The target is a DUF5082 domain-containing protein from Lachnospiraceae, possibly just one domain of it.

Target sequence: MAKKNDRKEYNKLKKKKADNKKQQEQCQSEIDVLDEKIERLKAAYRKLDDAKEAIDDIKHNQRNMINSDLYQCMWTGSNAQECYDSCESGNLYTAYDGYVSNIDAAEDAINWEINTLKEKMNEKYGVLSGLVNAWDDLCTKIQNFFN

Starting sequence of the 94-residue minibinder: SLSDDEIKIFEDLAEQIIRVLKNSGNSSEAYKALAEVFKDFLDKAEKVIEEFEDDLDENELARLSLLFSIAFAGGNPELRKKAIKELKKAIEKQ

Modelled complex:
């Protein structure tokens, strides 16, 4: 049979258990936010990588146009316009190299942020693990309280 | 670390590049349209750095400056050198 002071202590343990559950839910919510941000950044990375492949295809086409124009110059013996067009294709090829480098840099920035978010998420999992251990201890104390 | 709006800047960059490539009629049009996309991205990234300048410690500010400088440095090696120099200074103070 519980005494009056034993009932107060039992209720205190129950409150600590309820508070612990609230803290676990908050910690899990913070983990979920970090995970969502990681997935958004991964999706942006994949789109940038696809765009980079599309730009590499443009560069390949510009290189083929340069080679074709030079071949024509060798065989026909004419054409200031074809030499000009070959220079313009070379200028565009170089310009698209710059855009590939910019996409690489944006991808690097995304990877840095993903790693930062993963580190924060690992810290939150550590906090959650501590809360689960405290929960187990509280459950045992409550279960054994009247024994 | 980056807010939801700052992550959106990267999402929008990716989407805008793909849209330009789909909508441009030739390589010269695509090149010019992409220049505007990257300029807009750079302007937004500068605002992010300015907004955090007073709220970040030196290491976090240097890291963000390096990350954004790398994102824009495809044609500007002096900016890359400057960002690396500032990062080295921030690390040495630790």
């Amino acid at each position: 049979m519980a005494k009056k002071n034993d009932r107060k202590e039992y209720n205190k343990l129950k409150k600590k258990k309820a508070d612990n559950k609230k803290q676990q839910e908050q910690c899990q919510s913070e983990i979920d936010v970090l995970d969502e941000k990681i997935e958004r950044l991964k999706a942006a990375y994949r789109k940038l990588d696809d765009a980079k492949e599309a730009i590499d295809d443009i560069k390949h086409n510009q290189r083929n146009m340069i080679n074709s124009d030079l071949y024509q110059c060798m065989w026909t013996g004419s054409n200031a316009q074809e030499c000009y067009d070959s220079c313009e294709s070379g200028n565009l090829y170089t310009a698209y190299d710059g855009y590939v480098s910019n996409i690489d840099a944006a991808e690097d920035a995304i990877n840095w942020e993903i790693n930062t978010l993963k580190e924060k998420m690992n810290e939150k999992y550590g906090v959650l693990s501590g809360l689960v251990n405290a929960w187990d201890d509280l459950c045992t104390k409550i279960q054994n309280f009247f024994n | 670390s980056l807010s939801d709006d700052e992550i959106k800047i990267f999402e929008d960059l990716a989407e805008q590049i793909i849209r330009v490539l789909k909508n441009s009629g030739n390589s010269s049009e695509a090149y010019k349209a992409l220049a505007e996309v990257f300029k807009d991205f750079l302007d937004k990234a500068e605002k992010v750095i300015e907004e955090f300048e007073d709220d970040l410690d030196e290491n976090e500010l240097a890291r963000l400056s390096l990350l954004f400088s790398i994102a824009f440095a495809g044609g500007n090696p002096e900016l890359r050198k400057k960002a690396i120099k500032e990062l080295k200074k921030a690390i040495e103070k630790q």

All structures and binding effects here are predictions from computer models, not measurements.

Would L2Q/I18V/F38I disrupt binding? In the starting binder, L2 rests on target E113 and makes backbone hydrogen bonds to K37 and E113, I18 lies against target K47, and F38 against target Y99 and N102.

Result: Yes, predicted binding is severely disrupted, and no reliable complex forms. All three substitutions remove hydrophobic surface, and F38I gives up a ring beside a target tyrosine, but their effects cannot be separated. The starting design remains the parent sequence, the best so far and the basis for the next variant.

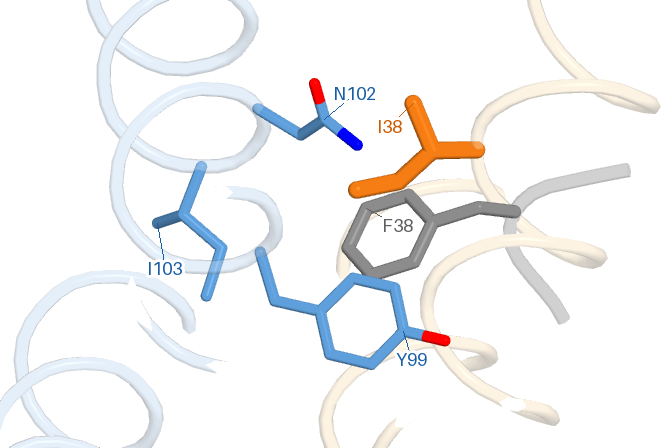
F38I, laid onto the parent's pose, near target Y99, N102 and I103, with the old side chain gray, the new one orange and target residues blue. Dashes in these pictures mark polar contacts in a single prediction; the text goes by what most predictions agree on, which may be fewer bonds.

Would I7H/L34F make the binder better? Binder I7 sits against target K37, R40 and L41, and binder L34 against target Y96 and Y99.

Result: Probably not; it looks far worse, with no dependable bound position. Histidine may be too polar for a patch of leucine and long side-chain stems, or phenylalanine may fit poorly beside the tyrosines.

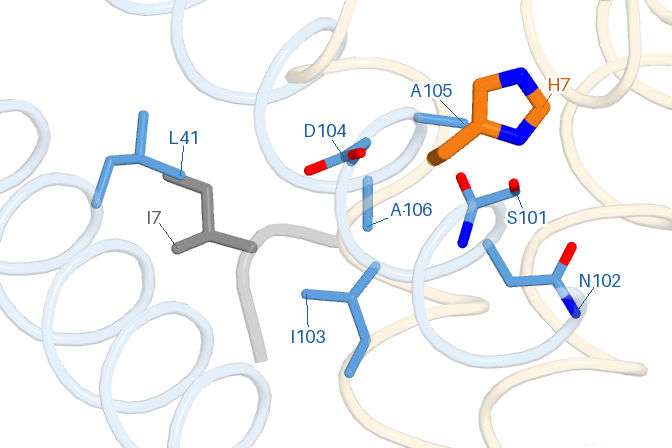
I7H, laid onto the parent's pose, with target L41 and S101 through A106.

What verdict describes the binding consequence of S1G/A30E/R63H? Binder S1 hydrogen-bonds to target K120, while A30 only grazes target Y96, and R63 target W112 and T116.

Result: Decline, as predicted, so the parent stays. E30 gains a hydrogen bond and close contact with target Y96, but G1 only brushes E113, T116 and K120, and H63 has no lasting contact. The binder shifts, and its Y31 loses a backbone hydrogen bond to Y96. The local gain apparently cannot offset the changes elsewhere.

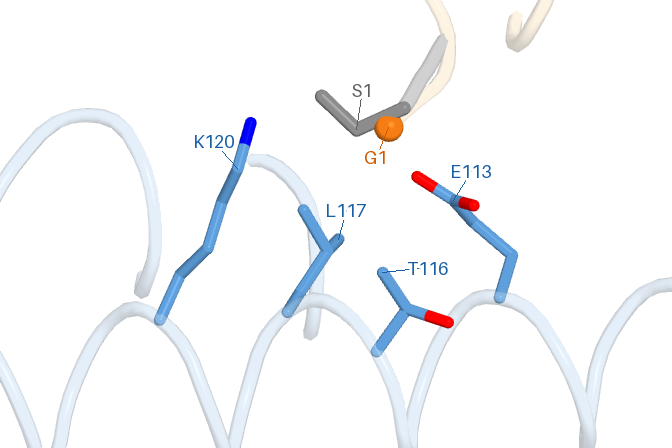
S1G beside target E113, T116, L117 and K120.

Does A30G/L67F favour binding or disfavour it? Binder A30 lightly touches target Y96, and L67, in the third helix, has no consistent target contact.

Result: The prediction favours it, and this becomes the parent sequence. Neither new residue holds a contact with the target. Elsewhere, binder F38 gains packing with target I103, F41 with A106, and I70 with A109, while binder S27 and Y31 lose backbone hydrogen bonds to Y96. The benefit seems indirect, perhaps a better seating of the binder's helices.

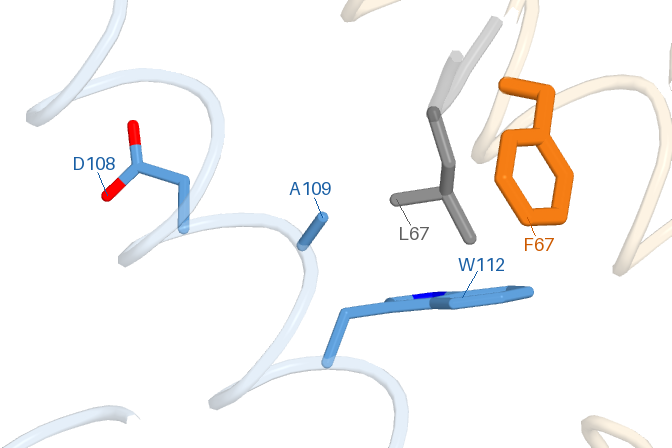
L67F with target D108, A109 and W112.

Would D4E/N26A/G74D disrupt binding? Binder D4 makes a salt bridge and a backbone hydrogen bond with target R40, N26 hydrogen-bonds to target Q62, and G74 just reaches target N102.

Result: Yes, modelled binding suffers badly, leaving no trustworthy pose. D4E keeps its charge but lengthens its reach, N26A removes a hydrogen-bonding side chain, and G74D puts a charge where there was no side chain. Any of these could be responsible.

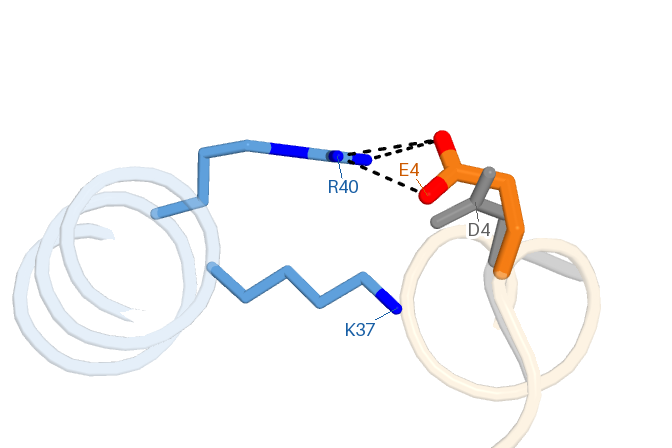
D4E near target K37 and R40.

Would A35V/L66F make the binder better? Binder A35 has a backbone hydrogen bond with target Y99, and L66 lies on target A109 and W112.

Result: Probably not; it looks much worse, and the model cannot place it with confidence. Both residues grow, so crowding is plausible, especially where the binder's backbone comes close to Y99.

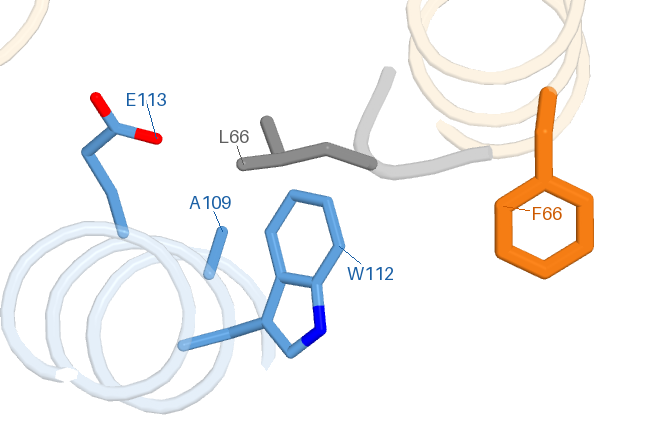
L66F, laid onto the parent's pose, near target A109, W112 and E113.

What does D4K/L21K/L66V do to binding? Binder D4 pairs with target R40, L21 covers target A51 and I55, and L66 meets target A109 and W112.

Result: Decline, a steep one in the prediction, with no credible complex. Lysine at 4 would face another positive charge, lysine at 21 would bring charge to a nonpolar patch, and valine shortens the reach at 66. Each is a possible cost.

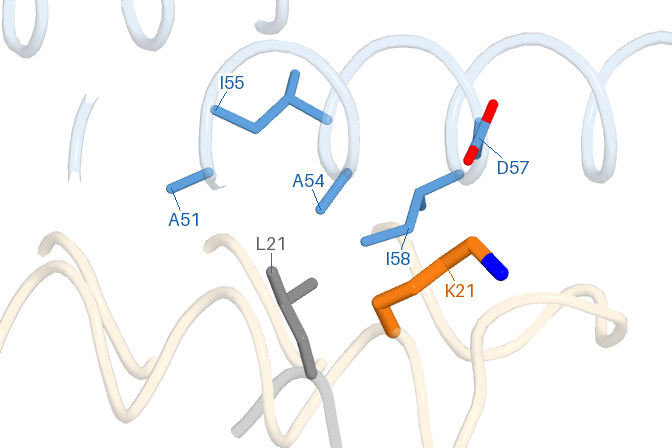
L21K with target A51, A54, I55, D57 and I58.

Does F10W/Y31F favour binding or disfavour it? Binder F10 lies across target A106, A109 and I110, and Y31 leans on target L92 and Y96.

Result: The prediction strongly disfavours it and offers no settled pose. The two target alanines may leave room for a phenyl ring but not for tryptophan's larger one, though the lost hydroxyl at 31 cannot be ruled out.

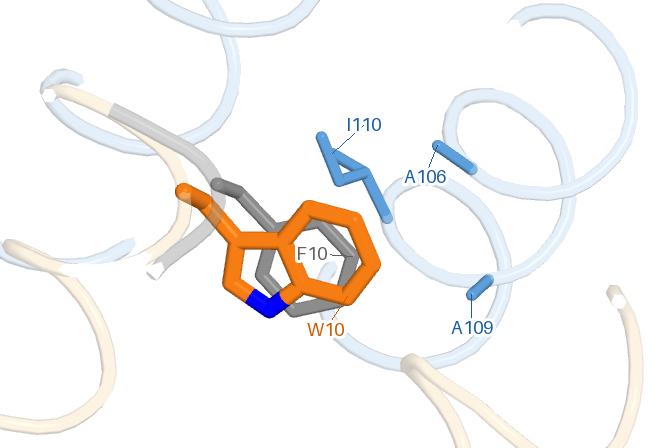
F10W beside target A106, A109 and I110.

Would L2A/F41R disrupt binding? Binder L2 lies on target E113, with backbone hydrogen bonds to K37 and E113, and F41 covers target A106.

Result: Yes, predicted binding falls sharply, and the docking becomes uncertain. Alanine could keep the backbone bonds but offers little packing, while arginine would bring a charge against a nonpolar methyl group.

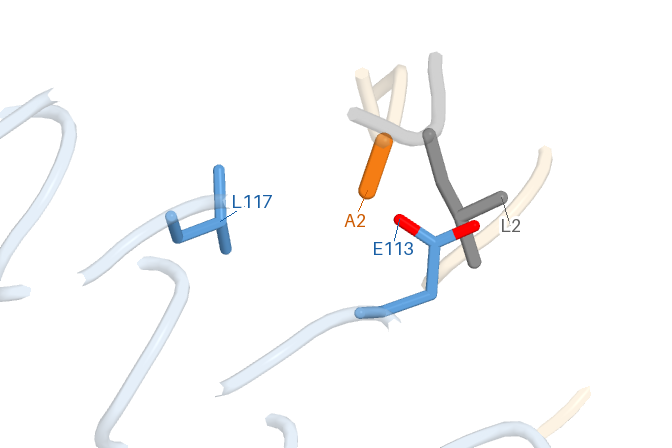
L2A near target E113 and L117.

Would L21A/N26I make the binder better? Binder L21 contacts target A51 and I55, and N26 hydrogen-bonds to target Q62.

Result: Probably not; it looks far worse, without a reliable binding mode. Alanine may leave the nonpolar patch uncovered, and isoleucine cannot supply the side-chain hydrogen bond. Both positions have now changed in two poor variants, though never alone.

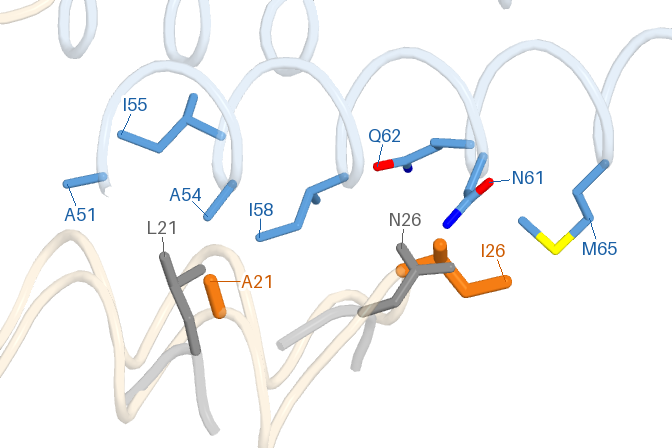
L21A and N26I with target A51, I55, I58 and Q62.

Which verdict sums up the effect of L34T/A62N on binding? Binder L34 rests on target Y99, and A62 skims target W112.

Result: Decline, and a large predicted one, with no convincing complex. Both substitutions put polar groups near aromatic rings. Since L34F also appeared in a poor variant, position 34 may need leucine's shape as well as its hydrophobicity.

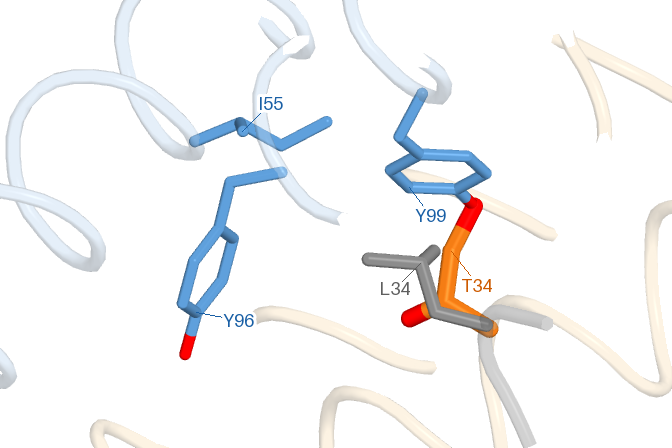
L34T near target I55, Y96 and Y99.

Does S1D/I18D/Y31A favour binding or disfavour it? Binder S1 now rests against target K120, I18 against K47, and Y31 against L92 and Y96.

Result: The prediction favours it, and all three substitutions enter the parent sequence. D1 forms salt bridges with target K37 and K120, although the like-charged E113 is close. D18 makes no lasting contact, binder E15 loses its salt bridge to target K47, and A31 keeps only the contact with Y96. Bridging two lysines is the most visible explanation, but no variant isolates it. Large hydrophobic side chains appear dispensable at 18 and 31.

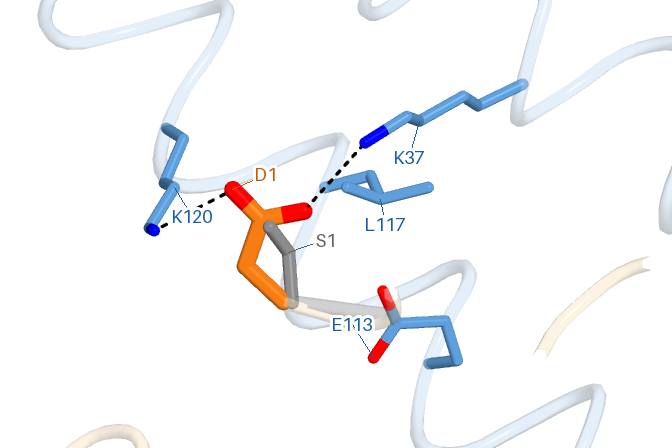
S1D with target K37, E113, L117 and K120.

Would E11F/A31I disrupt binding? Binder E11 lies along target R40 and forms a salt bridge with it, while A31 touches target Y96.

Result: Yes, modelled binding is heavily disrupted, and no pose can be trusted. Phenylalanine cannot replace the charge pairing with R40. Isoleucine's branching may also fit poorly at 31, though size alone is a weak explanation because tyrosine was accommodated there.

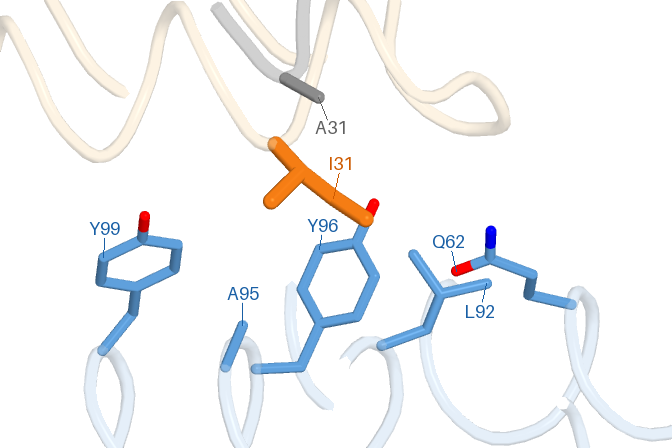
A31I near target L92, A95, Y96 and Y99.

Would E6K/L21T make the binder better? Binder E6 has no persistent target contact, whereas L21 sits on target A51 and I55.

Result: Probably not; it looks much worse and has no well-defined bound position. Lysine, alanine and threonine at 21 have now all accompanied large predicted losses, suggesting that this patch needs a sizeable nonpolar partner. The charge reversal at 6 may contribute too.

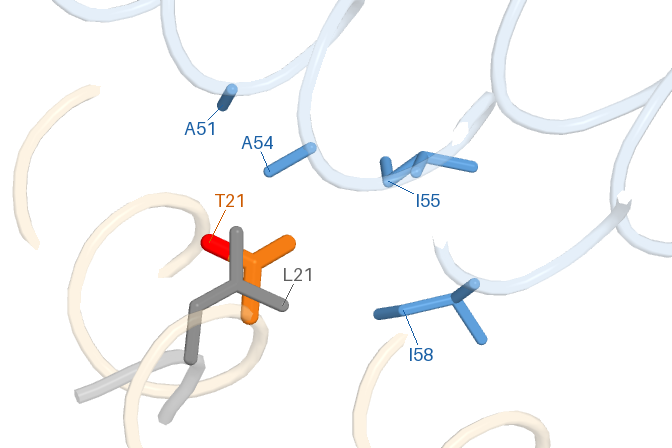
L21T beside target A51, A54, I55 and I58.

What is the verdict on binding for A14N/A35I? Binder A14 nestles among target A44, K47 and L48, and A35 has a backbone hydrogen bond with target Y99.

Result: Decline, predicted to be severe, with no dependable complex. Both alanines probably mark places where the helices approach too closely for larger side chains, which also fits the earlier variant containing A35V.

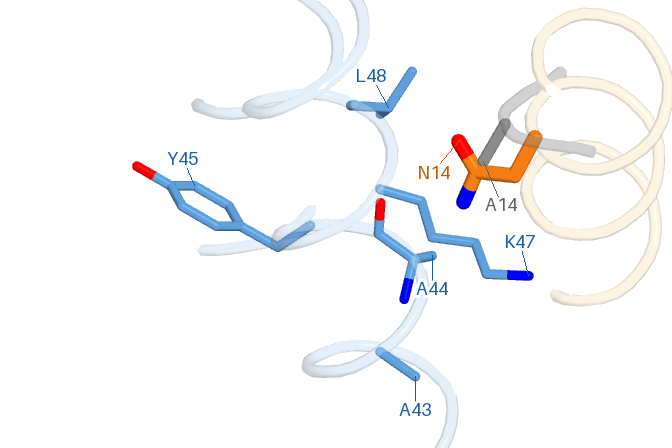
A14N among target A43, A44, Y45, K47 and L48.

Does D1N/L34E favour binding or disfavour it? Binder D1 makes salt bridges to target K37 and K120 near E113, and binder L34 lies against target Y96 and Y99.

Result: The prediction disfavours it heavily and yields no reliable arrangement. Asparagine cannot form salt bridges, but neutral serine was tolerated at position 1. Placing a glutamate against the two tyrosine rings may therefore be the larger cost.

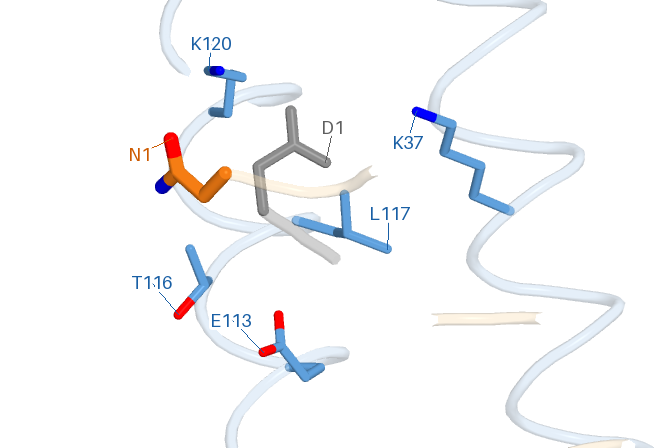
D1N with target K37, E113, T116, L117 and K120.

Would S3T/D4S disrupt binding? Binder S3 has no regular target contact, and D4 holds target R40 through a salt bridge and a backbone hydrogen bond.

Result: No, it enhances predicted binding and becomes the parent sequence. S4 keeps the backbone bond and replaces the salt bridge with a hydrogen bond to R40. T3 brushes target K37, and binder D1 gains packing with target L117. Since glutamate and lysine at 4 appeared in poor variants, a short polar side chain may matter more than charge, particularly as binder E11 already pairs with R40. T3 could share the credit.

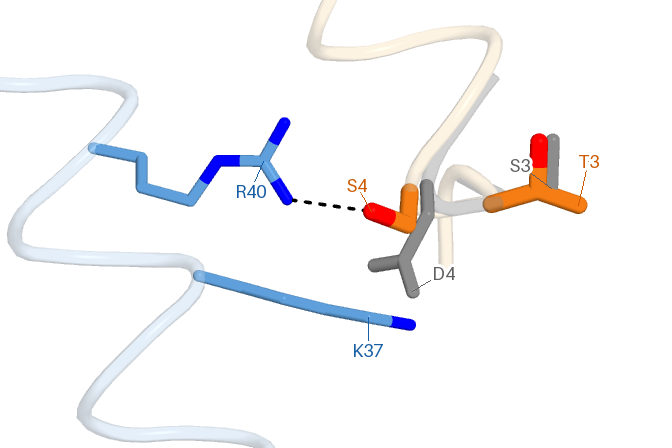
S3T and D4S near target K37 and R40.

Would L34I/A73V make the binder better? Binder L34 now reaches target I55, Y96 and Y99, while A73 lightly touches target S101, N102 and A105.

Result: Probably not; it looks worse, so the parent stays. V73 settles against target N102 and A105, but I34 retains only Y99. Binder A14 gains contact with target A44 and A31 a backbone hydrogen bond to Y99, while binder I17 loses target A51. Isoleucine branches closer to the backbone and probably cannot fill the space as leucine does, though V73 may also play a part.

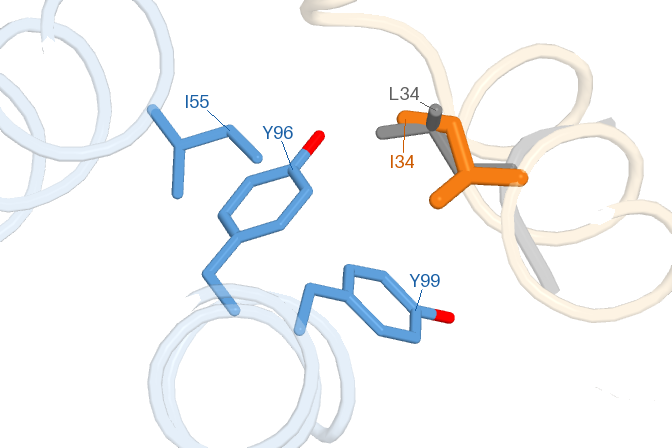
L34I with target I55, Y96 and Y99.

The best design overall carries A30G/L67F, S1D/I18D/Y31A and S3T/D4S. Its predicted binding is far better than that of the starting design, and its interface is modelled with confidence.

Final sequence: DLTSDEIKIFEDLAEQIDRVLKNSGNSSEGAKALAEVFKDFLDKAEKVIEEFEDDLDENELARLSLFFSIAFAGGNPELRKKAIKELKKAIEKQ

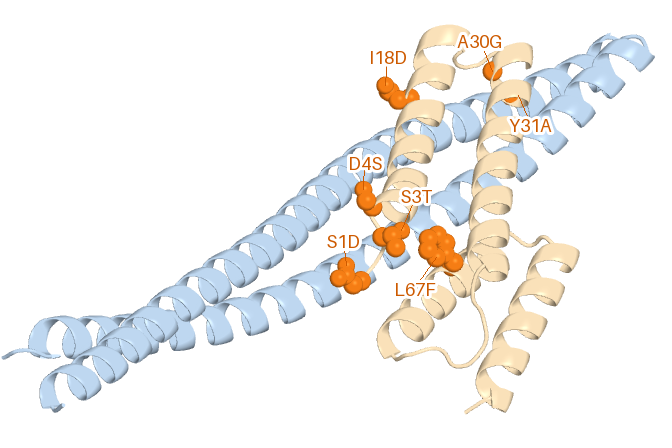
The whole final complex, with the target pale blue, the binder pale orange and the side chains that differ from the start as orange spheres.

The predictions favour a binder that covers the target's helical face with closely fitted nonpolar side chains. On the binder's first helix, I7 meets target K37, R40 and L41, F10 covers A106, A109 and I110, L13 meets L48, and I17 and L21 meet A51, with I17 also reaching I103. On the second, leucine at 34 spans target I55, Y96 and Y99, while phenylalanines at 38 and 41 cover Y99, N102, I103 and A106. On the third, L66 and I70 rest on target A109. Alanine suits binder positions 14 and 35, and suffices at 31.

At the basic end of the site, the predictions favour aspartate at binder position 1 between target K37 and K120, leucine at 2 against E113, and a short hydrogen-bonding residue at 4 with glutamate at 11 for R40. They argue against charged or polar residues on the nonpolar patches, replacing the leucines at 21 and 34, enlarging positions 10, 14 or 35, and placing a positive charge opposite R40. Because every variant combines substitutions, these preferences are inferences, best supported where several variants agree.